# Substitutions in a nanobody directed at SdhE

The surface this nanobody covers is mostly helical, a patch of leucine, isoleucine and proline side chains with polar residues and short loops around it. It belongs to the FAD assembly factor SdhE from Thiotrichaceae, and the nanobody meets it with framework residues as well as its CDR loops.

Target sequence: MTEQQQAERLVRLRWACRRTLQALDRPLGNFLRDCFQSLDMGEQFAFERLLKSKDQEILDWLIGNRQPRDTGMCAIIEKVRQHHDNTAGE

Starting nanobody: EVQLLESGGGEVQPGGSLRLSCAASGFTVSDYYMSWYRQAPGKQREWVSNIQPKGNIAYAESVKGRFTISRDNAKNTLYLQMSSLRAEDTAVYYCARLRRGRRGFDMVWGQGTLVTVKP

Folding the sequences together gives this model.
Amino acid sequence: MTEQQQAERLVRLRWACRRTLQALDRPLGNFLRDCFQSLDMGEQFAFERLLKSKDQEILDWLIGNRQPRDTGMCAIIEKVRQHHDNTAGE
Amino acid sequence: EVQLLESGGGEVQPGGSLRLSCAASGFTVSDYYMSWYRQAPGKQREWVSNIQPKGNIAYAESVKGRFTISRDNAKNTLYLQMSSLRAEDTAVYYCARLRRGRRGFDMVWGQGTLVTVKP
Repeated sequence: MTEQQQAERLVRLRWACRRTLQALDRPLGNFLRDCFQSLDMGEQFAFERLLKSKDQEILDWLIGNRQPRDTGMCAIIEKVRQHHDNTAGE
Repeated sequence: EVQLLESGGGEVQPGGSLRLSCAASGFTVSDYYMSWYRQAPGKQREWVSNIQPKGNIAYAESVKGRFTISRDNAKNTLYLQMSSLRAEDTAVYYCARLRRGRRGFDMVWGQGTLVTVKP
């Protein structure tokens, strides 16, 4: 992937982190900003799959009301949750 | 102390209507993501509807067009107007508040009010 292609990908992902359910904006946006580029390729793919889900599904996963079926998504949800906990008060 | 007190549940015939109320204390309803969830016996709790601080509203597909969420800021109360009720709507209905901003994701739950749709 070229530098231009990666920059375009990050722009698309920044838009995908903007949700109608505003409670998701900071957890998803901060994770993209701070953690995404340090993920391995499978983890990055899992986060992109997460962003294709409906807002209420993502919230239910983050609050622990339900779990994703996919183990890769379960792992990435836990990373998003932990990063949000670690940056609480920002 | 934060409290959520649901009321308005009861028995109703199919096609009937009920209005659920959730009286909130210890916080201002319009400042928070507020929601209704429901849980039928033996099933997982499922989301029904929410209203965000800025007024955005969403519904689960199964209730869209039949249920209306609203709030009354003067009474600090959240409502769920249910119409065209069906047997599958039978459940304990919970009012919930998402705590935003400080640490993680917290939901504060009411104790629930039972809705039974009977033939």

Every structure and every effect on binding described here comes from computation, not experiment. Each trial makes one substitution in the template, the best design so far. Numbering is sequential along each chain and follows no antibody scheme.

## Trial 1: Q to K at position 52

Changing Q to K at position 52 makes the nanobody far less likely to bind, by the model. Q52, in CDR2, hydrogen-bonds to the backbone of target T20 and Q22 and rests against L21. The lysine variant cannot be placed reliably, perhaps because a charged amine is a poor stand-in for an amide that can both donate and accept hydrogen bonds.

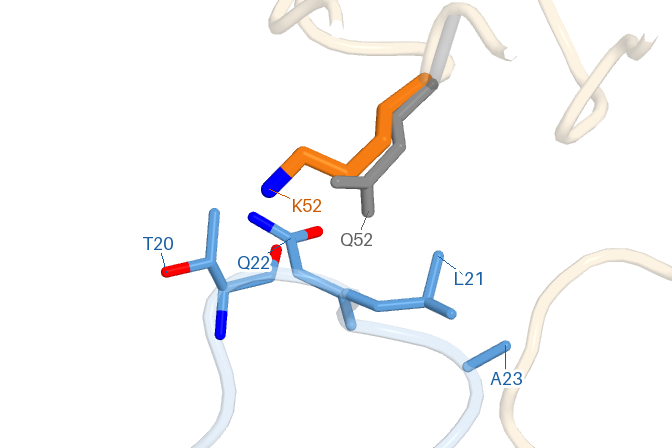
Q to K at position 52, overlaid on the earlier pose, with the old side chain gray, the new one orange and target T20, L21, Q22 and A23 blue. Dashes in these pictures mark polar contacts in a single prediction; only those that persist from model to model count as bonds in the text.

## Trial 2: R to F at position 102

With R to F at position 102, in CDR3, the model finds binding more likely. The arginine only grazes target A88 and G89, whereas the phenylalanine lies against target R26. A neutral ring is plausibly a better neighbour for that arginine than another positive charge. This variant becomes the template.

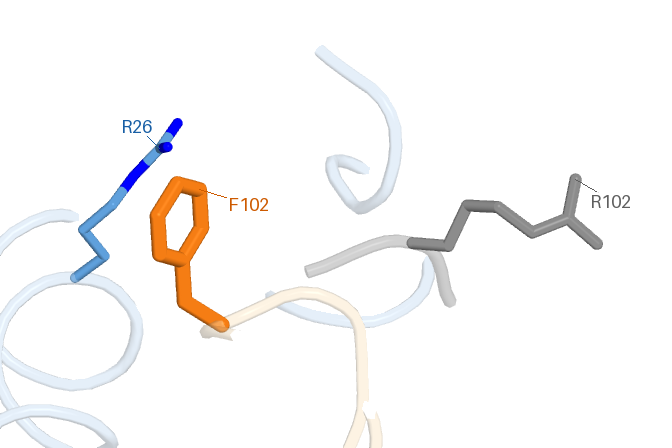
R to F at position 102 beside target R26, with the old binder overlaid on the new pose.

## Trial 3: R to H at position 103

Next door, R to H at position 103 lowers the modelled likelihood of binding. The arginine brushes target A88, and the histidine brushes D85 and A88. Such faint contacts do not explain the loss, and R103 stays.

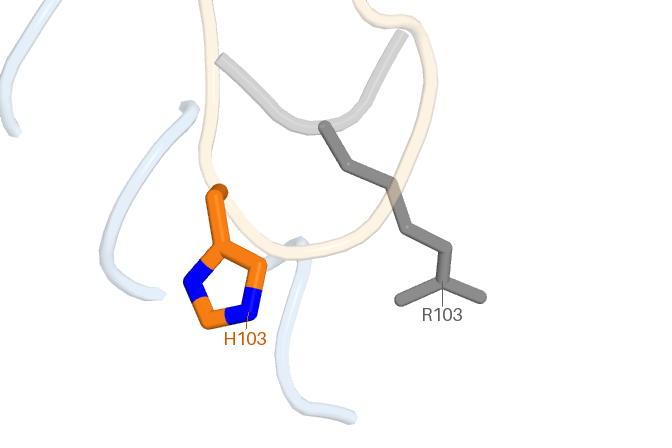
R to H at position 103, with the old binder overlaid on the new pose and no target residue near enough to draw.

## Trial 4: N to D at position 50

Substituting N to D at position 50 leaves binding far less likely, according to the model. N50, in CDR2, hydrogen-bonds to target Q56, and the aspartate variant has no dependable pose. The shapes are nearly identical, so the lost donor or the added charge is the probable cause.

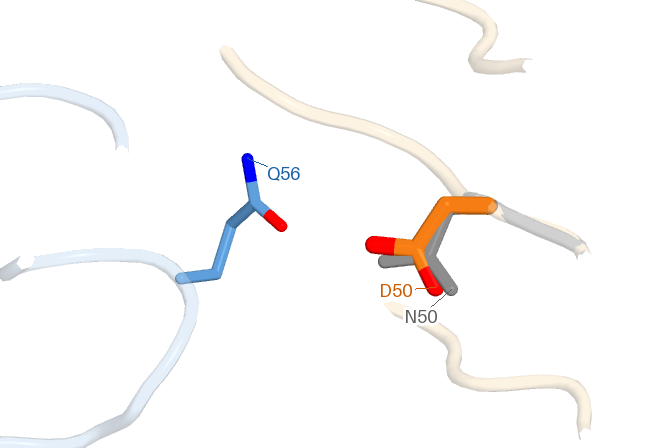
N to D at position 50 near target Q56, overlaid on the earlier pose.

## Trial 5: M to V at position 107

The model rates M to V at position 107 as far less likely to bind. This CDR3 methionine lies against target I63, and with valine the docking becomes uncertain. A short, branched side chain may simply lack the reach.

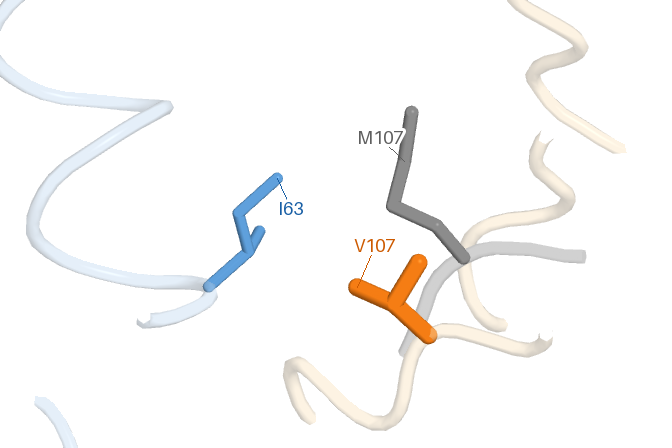
M to V at position 107, with target I63.

## Trial 6: R to Y at position 103

Binding is predicted to be less likely after R to Y at position 103. Tyrosine skims target H84 as well as the A88 that arginine skimmed, while binder Q44 loses its hydrogen bond to target R66. That loss may contribute, but it does not account for the histidine result.

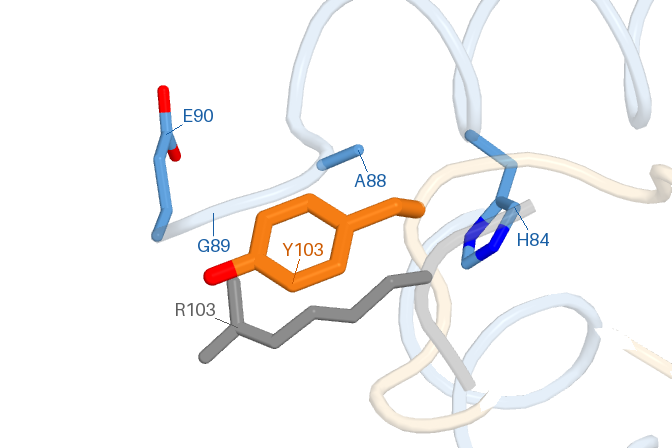
R to Y at position 103, with target H84, A88, G89 and E90.

## Trial 7: K to P at position 54

In CDR2, K to P at position 54 gives a variant less likely to bind, by the model. Lysine just reaches target Q22, and proline makes no lasting contact. So little is lost directly that proline's restriction of the loop carrying binder Q52 may matter more.

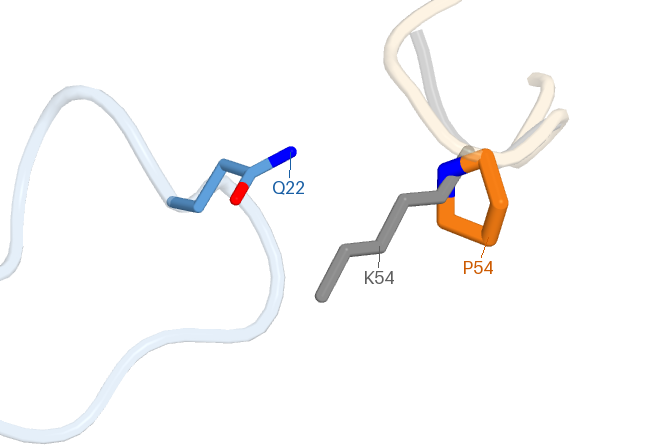
K to P at position 54, with target Q22.

## Trial 8: Y to L at position 33

Y to L at position 33, in CDR1, raises the predicted likelihood of binding and is carried forward. Tyrosine touches target L21 and L59 and hydrogen-bonds to Q56. Leucine keeps only the L21 contact, while binder Q44 gains packing against target R66. The smaller aliphatic side chain may let the nanobody seat better, even at the cost of a hydrogen bond.

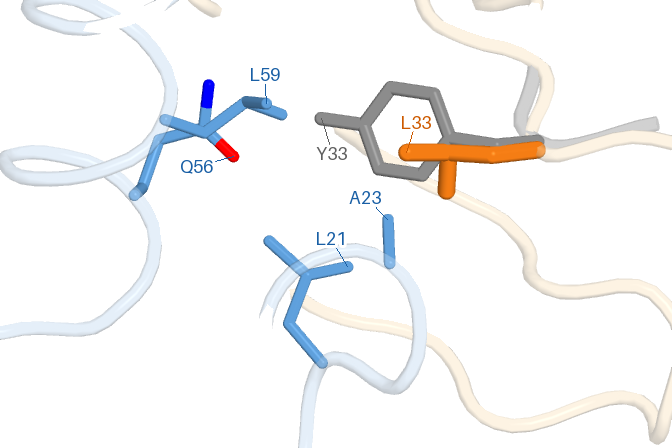
Y to L at position 33, with target L21, A23, Q56 and L59.

## Trial 9: F to T at position 105

After F to T at position 105, the model finds binding about as likely as before. The CDR3 phenylalanine nestles among target P27, L62, I63 and H84, while threonine holds no persistent contact. The contacts do not explain why losing that packing costs so little. The template keeps F105.

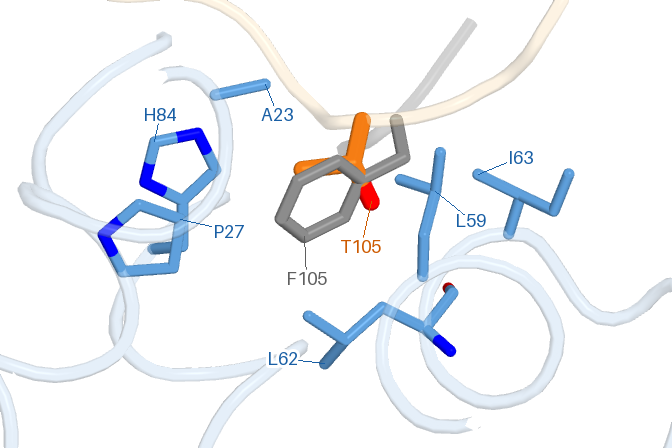
F to T at position 105, with target A23, P27, L59, L62, I63 and H84.

## Trial 10: F to H at position 105

F to H at position 105 also leaves the predicted chance of binding about level. Histidine gives up the phenylalanine's packing, and the pose shifts. Binder F102 now meets target P27 and L62, and binder R100 gains a backbone hydrogen bond to target H84. These contacts may compensate, but the substitution is not kept.

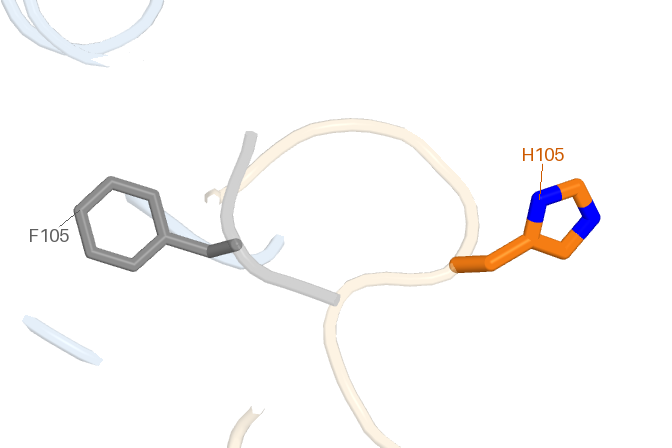
F to H at position 105, with the old binder overlaid on the new pose and no target residue near enough to draw.

## Trial 11: N to P at position 50

With N to P at position 50, the nanobody is far less likely to bind in the model. Proline cannot supply the asparagine's hydrogen bond to target Q56, and no trustworthy pose emerges. Together with aspartate, this suggests that the amide matters, although proline may also distort the strand.

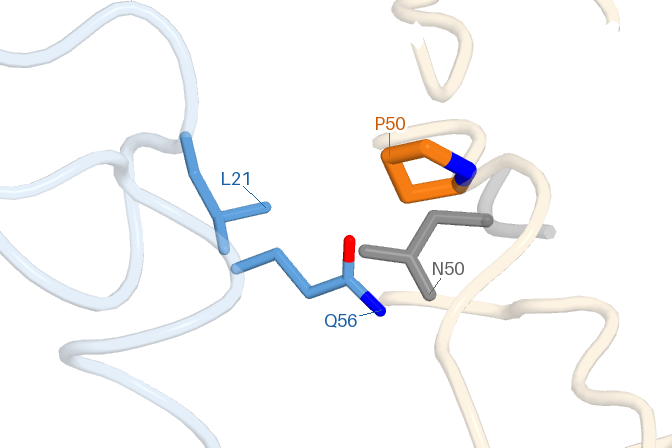
N to P at position 50, with target L21 and Q56.

## Trial 12: F to Y at position 102

The modelled likelihood of binding hardly moves with F to Y at position 102. In the current template the phenylalanine only skims target D85 and A88, and tyrosine similarly skims A88 and G89. The hydroxyl appears to add nothing at this edge, so F102 remains.

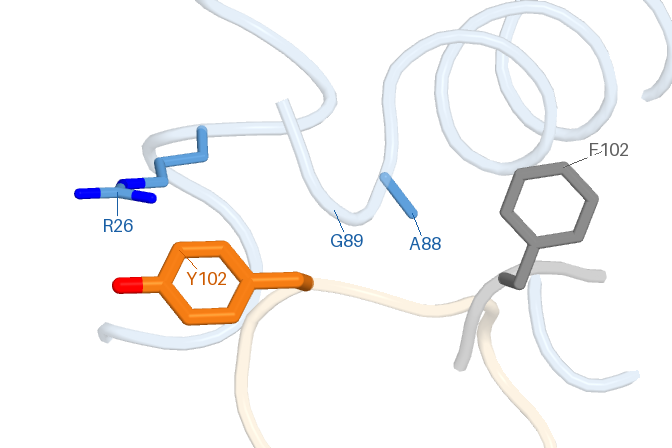
F to Y at position 102 near target R26, A88 and G89, with the old binder overlaid on the new pose.

## Trial 13: D to S at position 106

D to S at position 106 makes binding more likely, by the model, and enters the template. The CDR3 aspartate has no stable target contact. Serine lightly touches target I63, and framework Y37 of the binder gains packing against target N65. Removing a charge beside a hydrophobic patch may count for more than the serine's own contact.

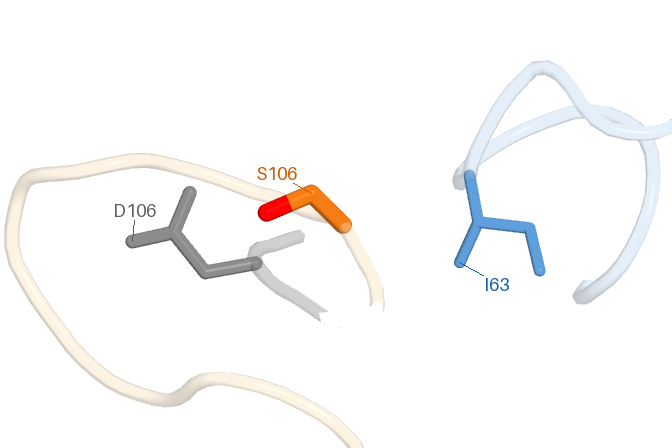
D to S at position 106, with target I63.

## Trial 14: F to L at position 105

The variant with F to L at position 105 is predicted to be about as likely to bind as the template, which stands. Phenylalanine here covers target P27, L59, L62, I63 and H84, while leucine retains only P27 and L62. Again the outcome does not track the extent of packing.

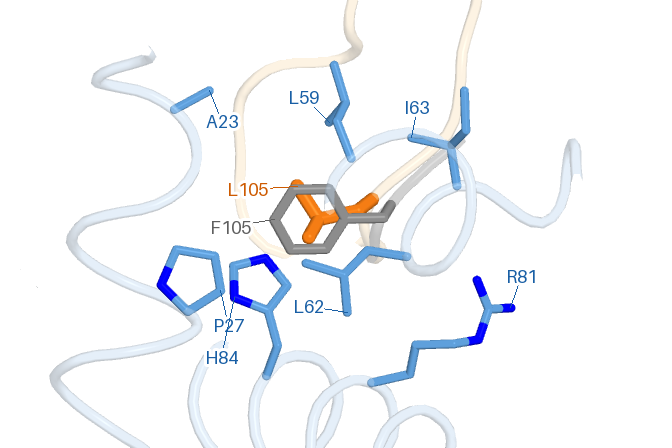
F to L at position 105, with target A23, P27, L59, L62, I63, R81 and H84.

## Trial 15: G to N at position 104

G to N at position 104 makes no real difference to the computed likelihood of binding. Either CDR3 residue hydrogen-bonds to target D85 through its backbone, which is presumably why the added side chain is tolerated. Glycine is retained.

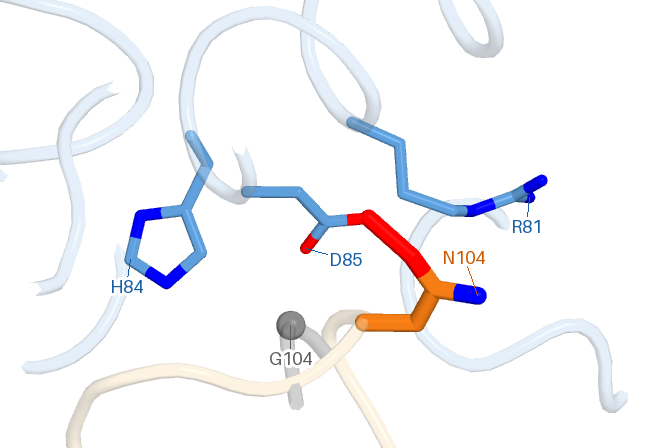
G to N at position 104, with target R81, H84 and D85.

## Trial 16: Q to Y at position 52

By the model, Q to Y at position 52 makes binding far less likely. The nanobody docks differently, with tyrosine against target G64 and Q67 instead of the glutamine's partners T20, L21 and Q22. Like lysine, the ring seems unable to reproduce the amide's fit to that stretch of backbone.

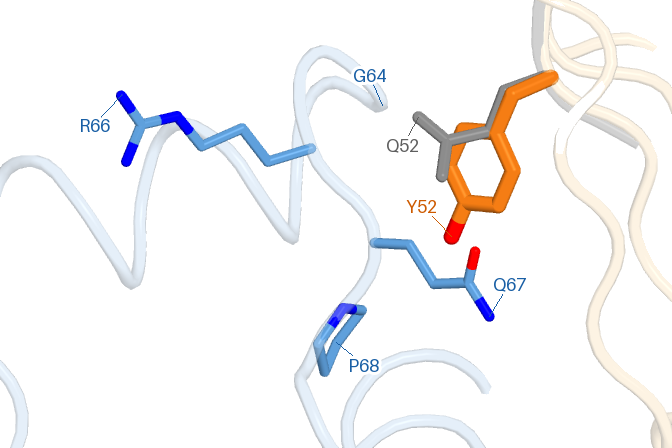
Q to Y at position 52 near target G64, R66, Q67 and P68, with the old binder overlaid on the new pose.

## Trial 17: F to I at position 105

F to I at position 105 leaves the predicted likelihood of binding essentially unchanged. Isoleucine keeps contact with target P27, L62 and H84 but not L59 or I63. Binder Y37 and L98 also lose their packing against target N65 and L59, respectively, with no evident penalty. F105 stays.

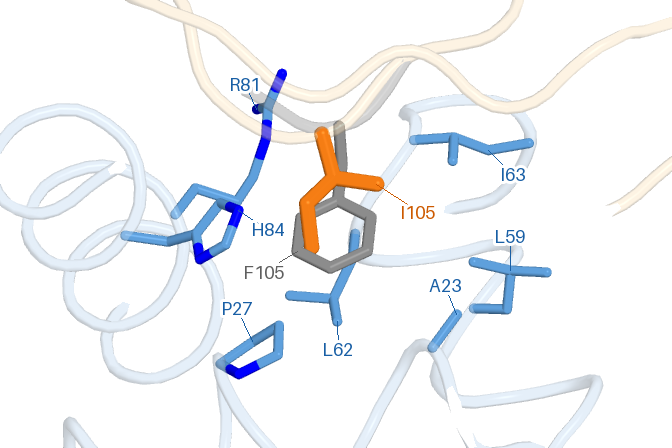
F to I at position 105, with target A23, P27, L59, L62, I63, R81 and H84.

## Trial 18: F to M at position 102

The model puts F to M at position 102 on a par with the template, so it is not adopted. Both side chains rest on target A88, suggesting that an aromatic ring is not required.

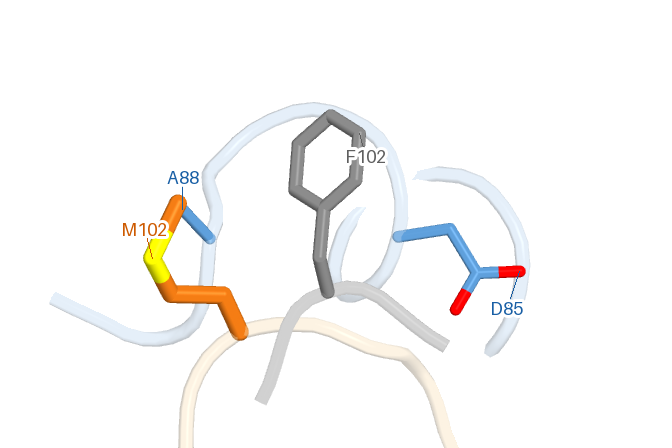
F to M at position 102, with target D85 and A88.

## Trial 19: F to L at position 102

With F to L at position 102, binding is about equally likely in the model, and F102 is kept. Leucine takes over the same contact with target A88. The earlier gain at this position may therefore owe more to replacing arginine than to phenylalanine itself.

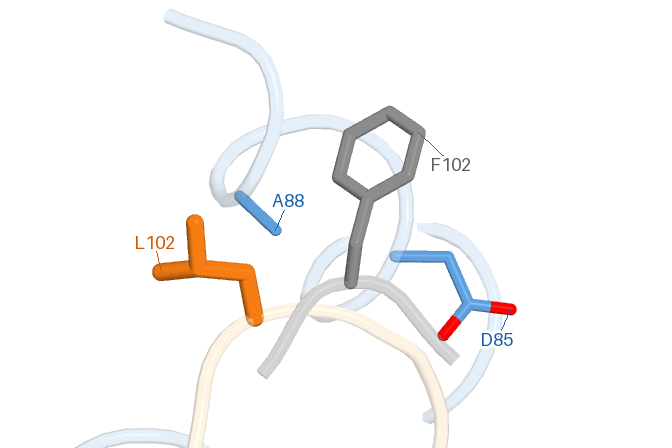
F to L at position 102, with target D85 and A88.

## The design with L33, F102 and S106

The best design of the series combines Y to L at position 33, R to F at position 102 and D to S at position 106. By the model, it is far more likely to bind than the starting nanobody, and its interface is predicted with confidence.

Final sequence: EVQLLESGGGEVQPGGSLRLSCAASGFTVSDYLMSWYRQAPGKQREWVSNIQPKGNIAYAESVKGRFTISRDNAKNTLYLQMSSLRAEDTAVYYCARLRRGFRGFSMVWGQGTLVTVKP

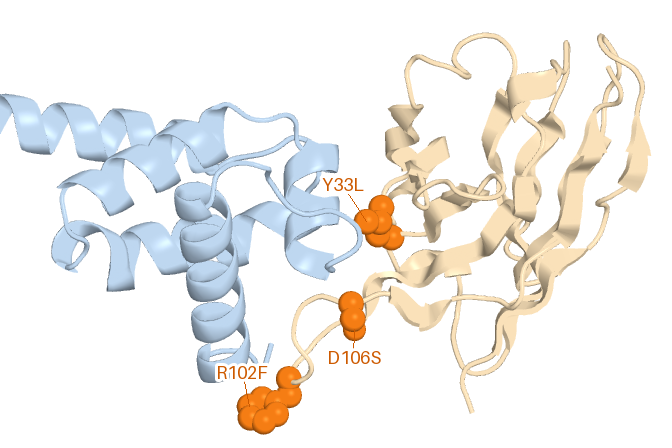
The final complex, with the target pale blue, the binder pale orange and the side chains that differ from the start as orange spheres.

## What this surface wants from a binder

The predictions favor neutral amides in CDR2: N50 to hydrogen-bond with target Q56, and Q52 to meet the backbone of target T20 and Q22. They also favor the long hydrophobic side chain of binder M107 against target I63. Binder Y37, Q44, R45, W47 and L98 complete the interface around target Q56, L59, D60, N65 and R66, though none of them is varied here.

Elsewhere on the binder, the model prefers leucine to tyrosine at 33, serine to aspartate at 106, and a sizeable uncharged residue at 102, where F, Y, M and L fare alike. F105 covers the target's hydrophobic patch broadly, yet T, H, L and I do about as well, so extensive contact does not by itself make a residue essential. Position 104 bonds through its backbone and accepts G or N.

The predictions weigh most heavily against D or P at 50, K or Y at 52, and V at 107. They also disfavor P at 54 and H or Y at 103, even though those positions hardly reach the target.